# Designing a minibinder against immunity protein Imm1

The target is immunity protein Imm1 from Microbacteriaceae, possibly a single domain of it.

Target sequence: MDVREYRDALRSVLESTEAETLRRLGLISRAAAEADIEEIVLDLFVDDDAEGPFDVWARFEGESVFVTQQRLGDERQLVDVVWTESGWEPPVPDRPSGWTRADLQEALVDVVAEWLTALLPTGAADRVWVLQTPDGEIDPRELRRPGRT

Starting binder sequence: NSKKERKLDAILRLLRKLRKSKDDDRKDKLASRIIELLRELAEDGIPLDEEEYEFLRREVGDNEILQEELEELFEEMQEAAR

Structure prediction before any mutation:
Amino acid sequence: MDVREYRDALRSVLESTEAETLRRLGLISRAAAEADIEEIVLDLFVDDDAEGPFDVWARFEGESVFVTQQRLGDERQLVDVVWTESGWEPPVPDRPSGWTRADLQEALVDVVAEWLTALLPTGAADRVWVLQTPDGEIDPRELRRPGRT
Amino acid sequence: NSKKERKLDAILRLLRKLRKSKDDDRKDKLASRIIELLRELAEDGIPLDEEEYEFLRREVGDNEILQEELEELFEEMQEAAR
Repeated sequence: MDVREYRDALRSVLESTEAETLRRLGLISRAAAEADIEEIVLDLFVDDDAEGPFDVWARFEGESVFVTQQRLGDERQLVDVVWTESGWEPPVPDRPSGWTRADLQEALVDVVAEWLTALLPTGAADRVWVLQTPDGEIDPRELRRPGRT
Repeated sequence: NSKKERKLDAILRLLRKLRKSKDDDRKDKLASRIIELLRELAEDGIPLDEEEYEFLRREVGDNEILQEELEELFEEMQEAAR
């Protein structure tokens, strides 16, 4: 599977979760407004083994993750990949042969950032949304809807 | 502290996956990774206050290995703070 095929397959899986993702983004945005949060951080966790391919978790800069967890619970997670009897659900594509973890992370950041930017709720521009990795291996990416061209 | 919040968030994420897992091999791997992250907090000198500790204990639930590890780390953190 080449890079384009991987990205297309990943995008298709992410799109299958769109309705739930939109609902959770709305909840996260509303919670941020209620707490007067200026920056929402979306942490992309990338795993190397059978623990899971990746996850996206929202937190609020300036607020304890424990407070945020009490307010939002599991709904601050945007892509809930779980192991089932039939494999990963949603069925995210496997890392292509010969890819390093860094190659996988770069592809995930690119696809996820583009996908989530398109889903940001109305009023999202009132706050800064940043996609990053917890280890800081990739420069943080601000999610902003570009001017339509 | 941004570093503290990112590590705690990673731990909470893994604890959720551990609670949802029904596969013993995956549970063992998840628990080992959580212990690794907890040890990194201690090695970095990142303190947990009592409220944070109690929250983590609730999230750990009935996992005896993790409960013991968390208690040991919190005691070490409290002693180091003196």

All structures and effects described here come from computation, and none from experiment.

## Step 1

What does K17F + R26M do to the starting binder?

Prediction: Affinity falls. In helix 1, binder Lys17 forms a salt bridge with target Asp55 and a hydrogen bond to the Val81 backbone, whereas phenylalanine only packs against Val82. In helix 2, Met26 keeps arginine's contact with target Trp83 but loses Trp88 and a bond to the Ala50 backbone. Either polar loss could be responsible. The starting design remains the parent, the best so far.

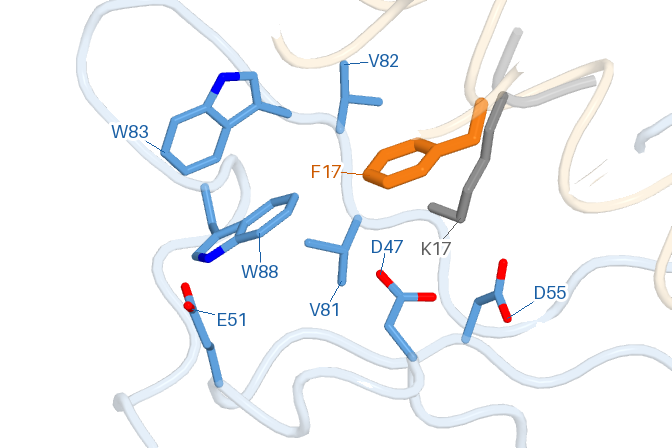
K17F near target Asp55, Val81 and Val82, with the old side chain gray, the new one orange and target residues blue. Throughout, dashed lines are the polar contacts of just the one model drawn; the discussion ignores those that don't recur across predictions.

## Step 2

How does R13K compare with the parent?

Prediction: Affinity is essentially unchanged. Like arginine, lysine in this helix 1 position lies against target Phe45, Asp55 and Trp57 and pairs with Asp55. The salt bridge to Asp47 disappears, so it seems dispensable. The parent stays.

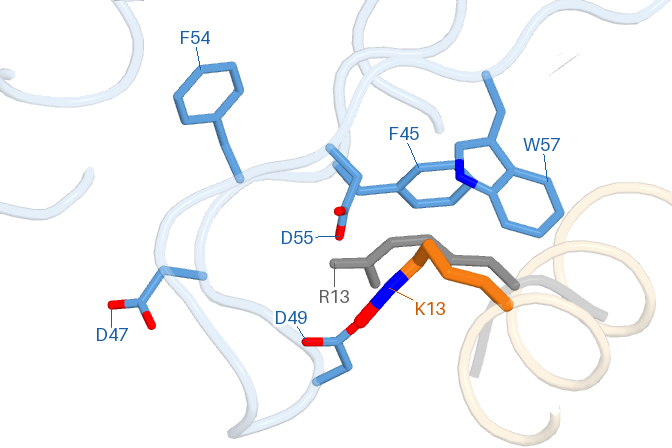
R13K beside target Phe45, Asp47, Asp55 and Trp57.

## Step 3

What follows from E5A + D9E + R33Q?

Prediction: Affinity falls, and the parent is kept. Binder Ala5 touches target Arg59 but loses glutamate's hydrogen bond to the Val65 backbone. Glu9 retains the Arg76 salt bridge while shifting from Val65 to Phe45 and Trp57. Position 33 only grazes the target before and after. Binder Lys17 and Arg26 also lose backbone bonds, leaving several possible causes.

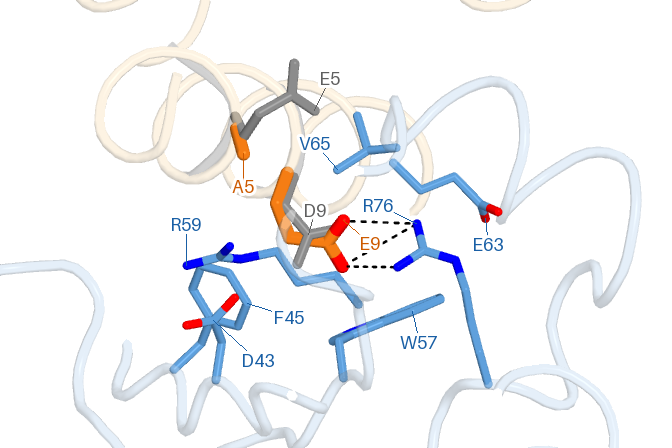
D9E and E5A near target Phe45, Trp57, Arg59, Val65 and Arg76.

## Step 4

What is the effect of R16H, in helix 1?

Prediction: Affinity rises. Binder Arg16 forms salt bridges with target Asp74 and Asp80. Histidine gives these up but still packs on Trp57, and it both touches and hydrogen-bonds to Gln77 and Asp80. Binder Lys17 also gains a salt bridge to Asp80. A compact polar ring apparently fits here better than a long, flexible cation. This design becomes the parent.

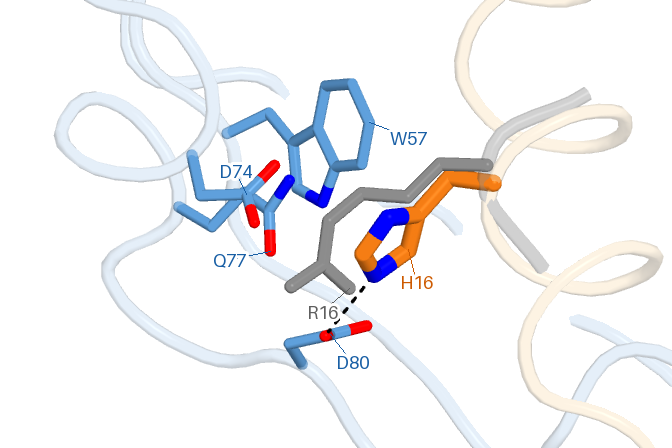
R16H among target Trp57, Asp74, Gln77 and Asp80.

## Step 5

How does the binder respond to R26E?

Prediction: Affinity falls. In this parent, Arg26 bonds to the backbone of target Asp49 and rests against Ala50 and Trp83. Glutamate makes no lasting contact, plausibly because it is shorter and carries a negative charge toward an acidic loop. The replacement is discarded.

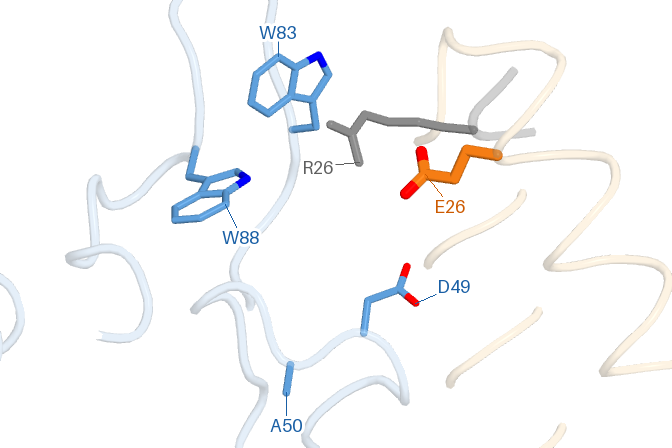
R26E near target Asp49, Ala50 and Trp83.

## Step 6

What happens with K22D + R26I?

Prediction: The pair lowers affinity and is dropped. Binder Ile26 preserves packing on target Ala50 and Trp83 but cannot hydrogen-bond to Asp49. In a binder loop, Asp22 brings negative charge near target Glu85, where lysine had no stable contact. The lost bond and the repulsion could both contribute.

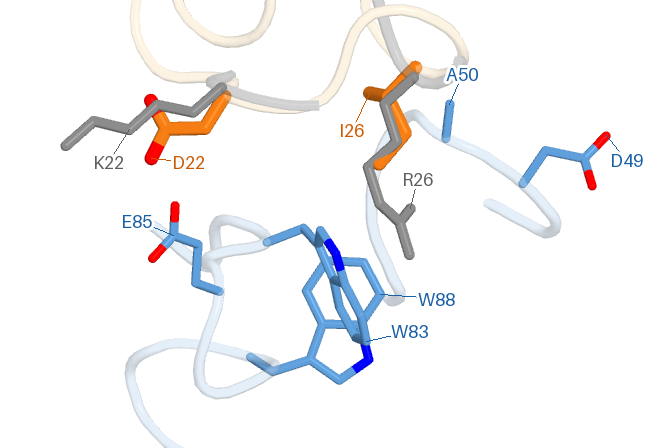
R26I and K22D near target Asp49, Ala50, Trp83 and Glu85.

## Step 7

How does E5K + R26I + R33H fare?

Prediction: Affinity falls sharply. Binder Glu5 packs on target Ser64 and bonds to the Val65 backbone, while lysine merely brushes that region. Ile26 retains only Trp83, and His33 turns a salt bridge with target Glu51 into a hydrogen bond and packing. All three positions lose a polar interaction, so none can be singled out. The parent stands.

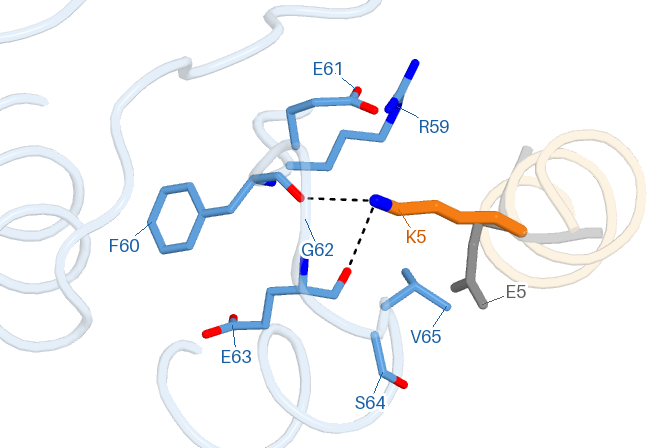
E5K beside target Arg59, Ser64 and Val65.

## Step 8

What comes of R6E + D9Y + K17W, all in helix 1?

Prediction: There is a large fall in affinity. Binder Glu6 loses arginine's packing and backbone bond with target Pro134. Tyr9 trades the Arg76 salt bridge for broad packing and bonds to Asp43 and the Trp57 backbone. Trp17 packs widely too, but gives up salt bridges to Asp55 and Asp80. The added bulk does not appear to repay these losses, and the parent is retained.

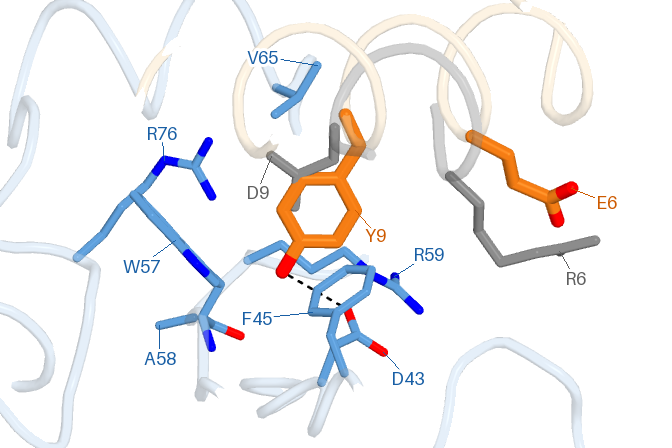
D9Y and R6E, with target Asp43, Phe45, Trp57 and Arg76.

## Step 9

Where does D9A + R58F leave the design?

Prediction: Affinity rises. Binder Asp9 pairs with target Arg76 but also sits close to the like-charged Asp43. Alanine removes both interactions and touches the surface only lightly, while binder His16 gains a hydrogen bond to Asp74. In helix 3, Phe58 loses arginine's faint contact with target Gln70. Relief of repulsion is a plausible cause, though neither replacement is tested alone. Both pass into the new parent.

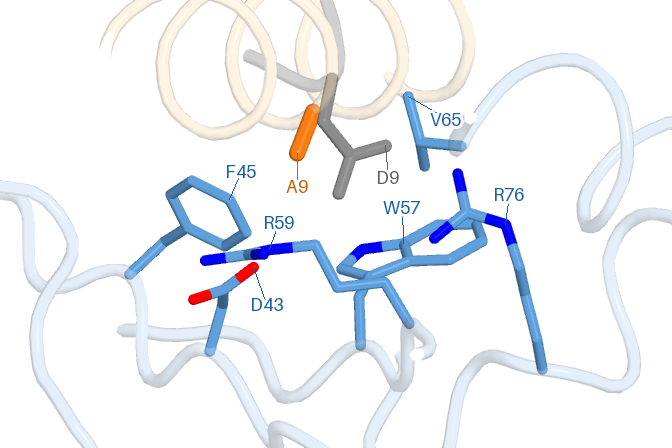
D9A facing target Asp43, Phe45, Val65 and Arg76.

## Step 10

What does E52D + F55Y + L56E do in helix 3?

Prediction: Affinity falls steeply, so the parent stays. All three binder positions still touch target Phe66, but Tyr55 and binder Leu12 lose contact with Gln69. Placing charged Glu56 against an aromatic ring that leucine used to cover may be costly, although the other replacements could share the blame.

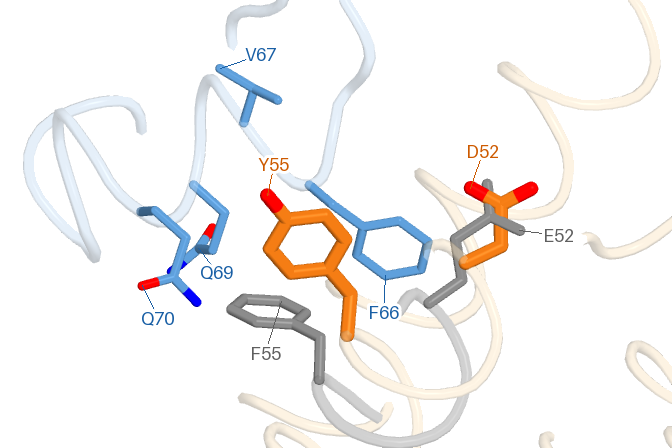
F55Y and E52D around target Phe66, Gln69 and Gln70.

## Step 11

What results from H16Q + E52K?

Prediction: Affinity falls a long way. Binder Gln16 keeps target Trp57 and Gln77 but loses histidine's hydrogen bonds to Asp74 and Asp80. Lys52 packs on Phe66 as glutamate did. The contacts point toward position 16, though the charge reversal at 52 may also matter. Neither replacement is kept.

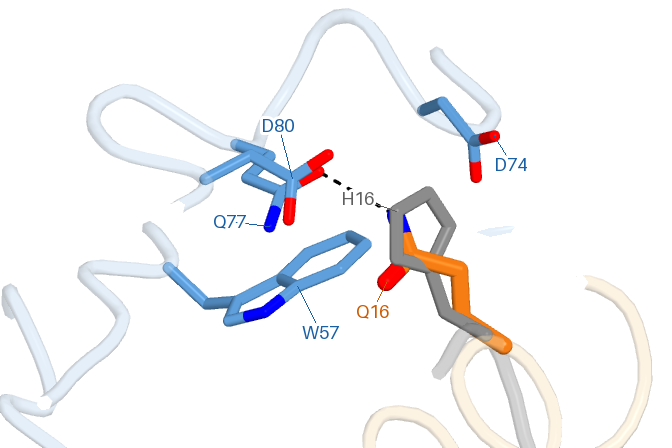
H16Q among target Trp57, Asp74, Gln77 and Asp80.

## Step 12

How does R13I + R26L compare?

Prediction: Affinity holds about level. Binder Ile13 keeps the packing on target Phe45, Asp55 and Trp57 without either salt bridge, and neighboring Leu14 gains contact with Phe45. Leu26 loses its hold on the target, and His16 loses bonds to Gln77 and Asp80. Better packing may offset these losses. The parent is unchanged.

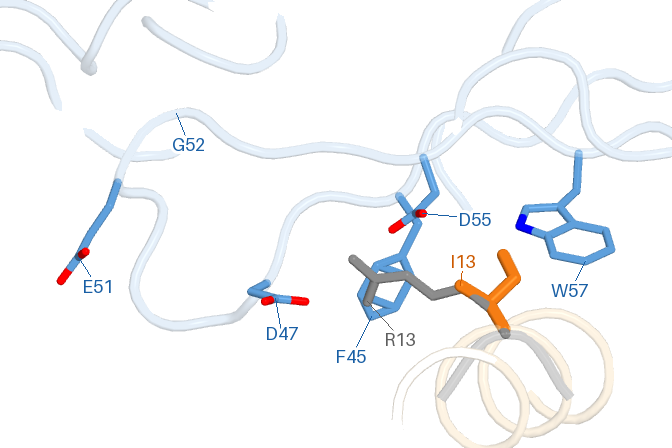
R13I against target Phe45, Asp55 and Trp57.

## Step 13

What is the outcome of E5Y + L12Q + R13M?

Prediction: Affinity falls and the parent remains. Binder Tyr5 packs on target Glu63 and Ser64 but lacks the Val65 backbone bond. Gln12 gains a bond to Arg76 and loses Gln69, putting a polar group against hydrophobic Val65 and Phe66. Met13 preserves arginine's packing without its salt bridges. Since step 12 tolerates losing those bridges, positions 5 and 12 are likelier causes.

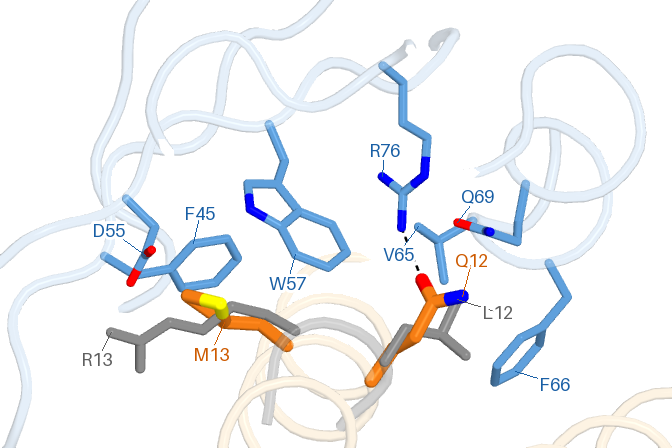
R13M and L12Q near target Phe45, Trp57, Val65, Phe66 and Arg76.

## Step 14

What happens with R13I + R33Q + F55Q?

Prediction: Affinity rises. Binder Ile13 again trades salt bridges for purely nonpolar packing at target Phe45, Asp55 and Trp57. Gln33 bonds to the Asp48 backbone, where this parent's arginine makes no stable contact. Gln55 stays on Phe66, leaves Gln69 and hydrogen-bonds to Gln70. Elsewhere, binder Ala10 reaches Pro134, Leu14 reaches Phe45 and Lys29 pairs with Asp49. The credit cannot be divided, and all three replacements enter the parent.

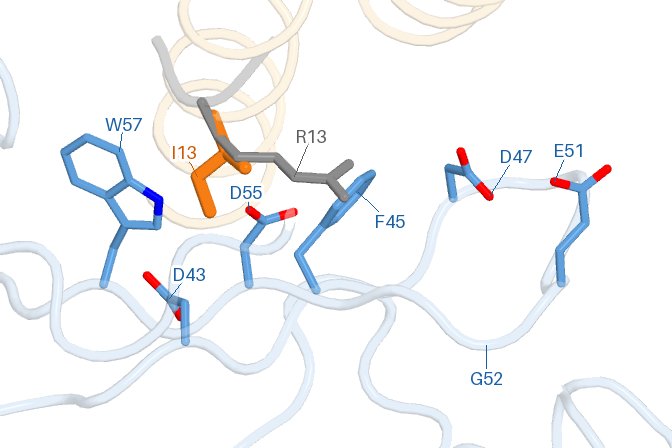
R13I beside target Phe45, Asp47, Asp55 and Trp57.

## Step 15

What effect does L12F + L14Y + E36K have?

Prediction: Affinity falls sharply. Binder Phe12 adds target Gln69 to leucine's contacts with Val65 and Phe66, Tyr14 still touches Phe45, and position 36 stays out of contact. However, binder Ala10, Lys20 and Arg26 lose packing on Pro134, Val82 and Trp83, respectively. The larger rings may disturb how helix 1 sits. The parent is kept.

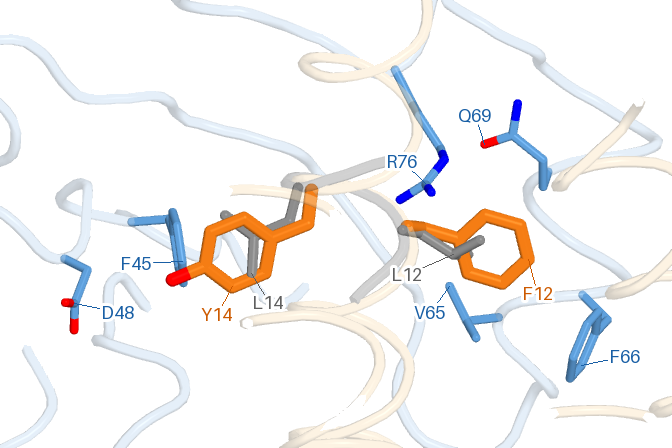
L12F and L14Y near target Phe45, Val65, Phe66 and Gln69.

## Step 16

How does the design respond to D25E + R57Y?

Prediction: Affinity barely moves. These binder positions, in helices 2 and 3, make no lasting target contact before or after, which fits the outcome. The replacements are not carried forward.

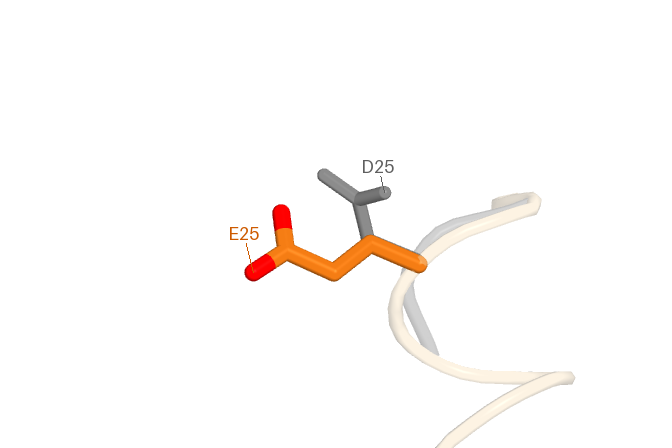
D25E, with no target residue near enough to be drawn.

## Step 17

What does L14Y do alone?

Prediction: Affinity falls, though less than in step 15. Tyrosine packs on target Phe45 as leucine does, but binder Ala10 loses Phe45 and Pro134, and Arg6 loses its bond to the Pro134 backbone. The ring seems to displace neighboring contacts, so Leu14 stays.

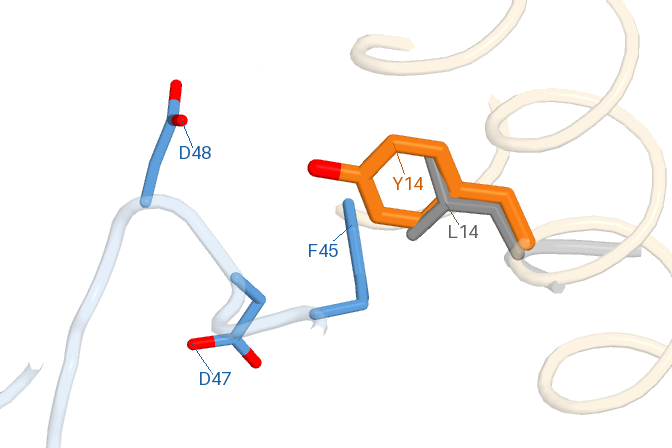
L14Y near target Phe45, Asp47 and Asp48.

## Step 18

What follows from S2R + I65R?

Prediction: Affinity is much the same. At the start of helix 1, binder Arg2 gains packing and a salt bridge with target Glu61, which serine does not reach. Position 65, in helix 4, remains away from the target. The peripheral bridge may be worth little, or be offset as binder His16 loses its Gln77 bond. The parent stays.

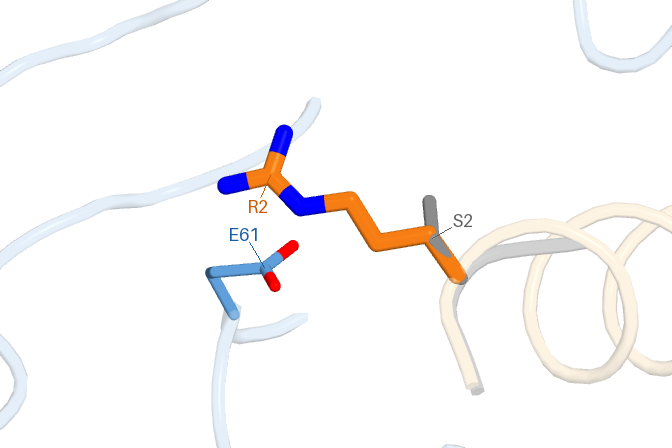
S2R beside target Glu61.

## Step 19

How does S2R + L12F + D44K fare?

Prediction: Affinity falls, and the replacements are dropped. Binder Arg2 again pairs with target Glu61, and position 44 makes no stable contact. Phe12 adds Gln69, but binder Ala10 loses Pro134 and Gln33 loses its Asp48 backbone bond. Both designs containing L12F fare worse, suggesting that the ring fits poorly, although it is never isolated.

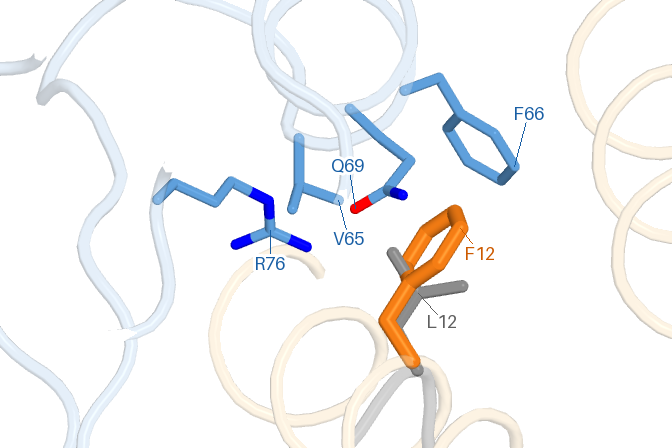
L12F near target Val65, Phe66 and Gln69.

## What the target wants from a binder

The best design comes from step 14 and carries D9A + R13I + R16H + R33Q + F55Q + R58F. Its predicted affinity is far above that of the starting design, and its modelled interface is confident.

Final sequence: NSKKERKLAAILILLHKLRKSKDDDRKDKLASQIIELLRELAEDGIPLDEEEYEQLRFEVGDNEILQEELEELFEEMQEAAR

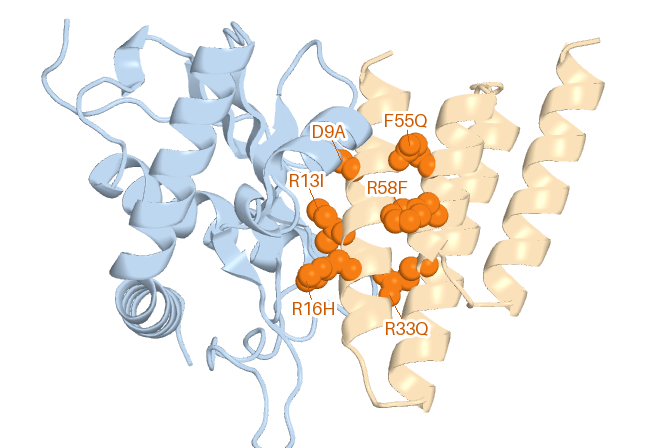
The final complex, with the target pale blue, the binder pale orange and side chains that differ from the start as orange spheres.

The predictions favor an interface carried by helix 1, with modestly sized nonpolar side chains over the target's aromatic residues. Binder Ala10, Ile13 and Leu14 cover target Phe45, and Ile13 also meets Trp57. Leucines 8, 12 and 56 surround target Phe66, joined by Glu52 and Gln55. Position 9 appears best small and uncharged.

Around this packing, the predictions favor well-placed polar groups. Histidine at binder position 16, the one gain isolated to a single replacement, lies on target Trp57 and bonds to Gln77. Binder Lys17, Lys20 and Lys29 pair with target Asp55, Asp80 and Asp49, respectively, and Arg26 rests on Trp83. Binder Glu5, Arg6 and Gln33 bond to the target backbone at Val65, Pro134 and Asp48, while Gln55 bonds to Gln70.

The clearest things to avoid are tyrosine at binder position 14 and glutamate at 26. Combined replacements also argue against aromatic rings at 9, 12 and 17, a charge at 56, and giving up Glu5 or His16. Extra contacts or salt bridges alone do not reliably raise predicted affinity.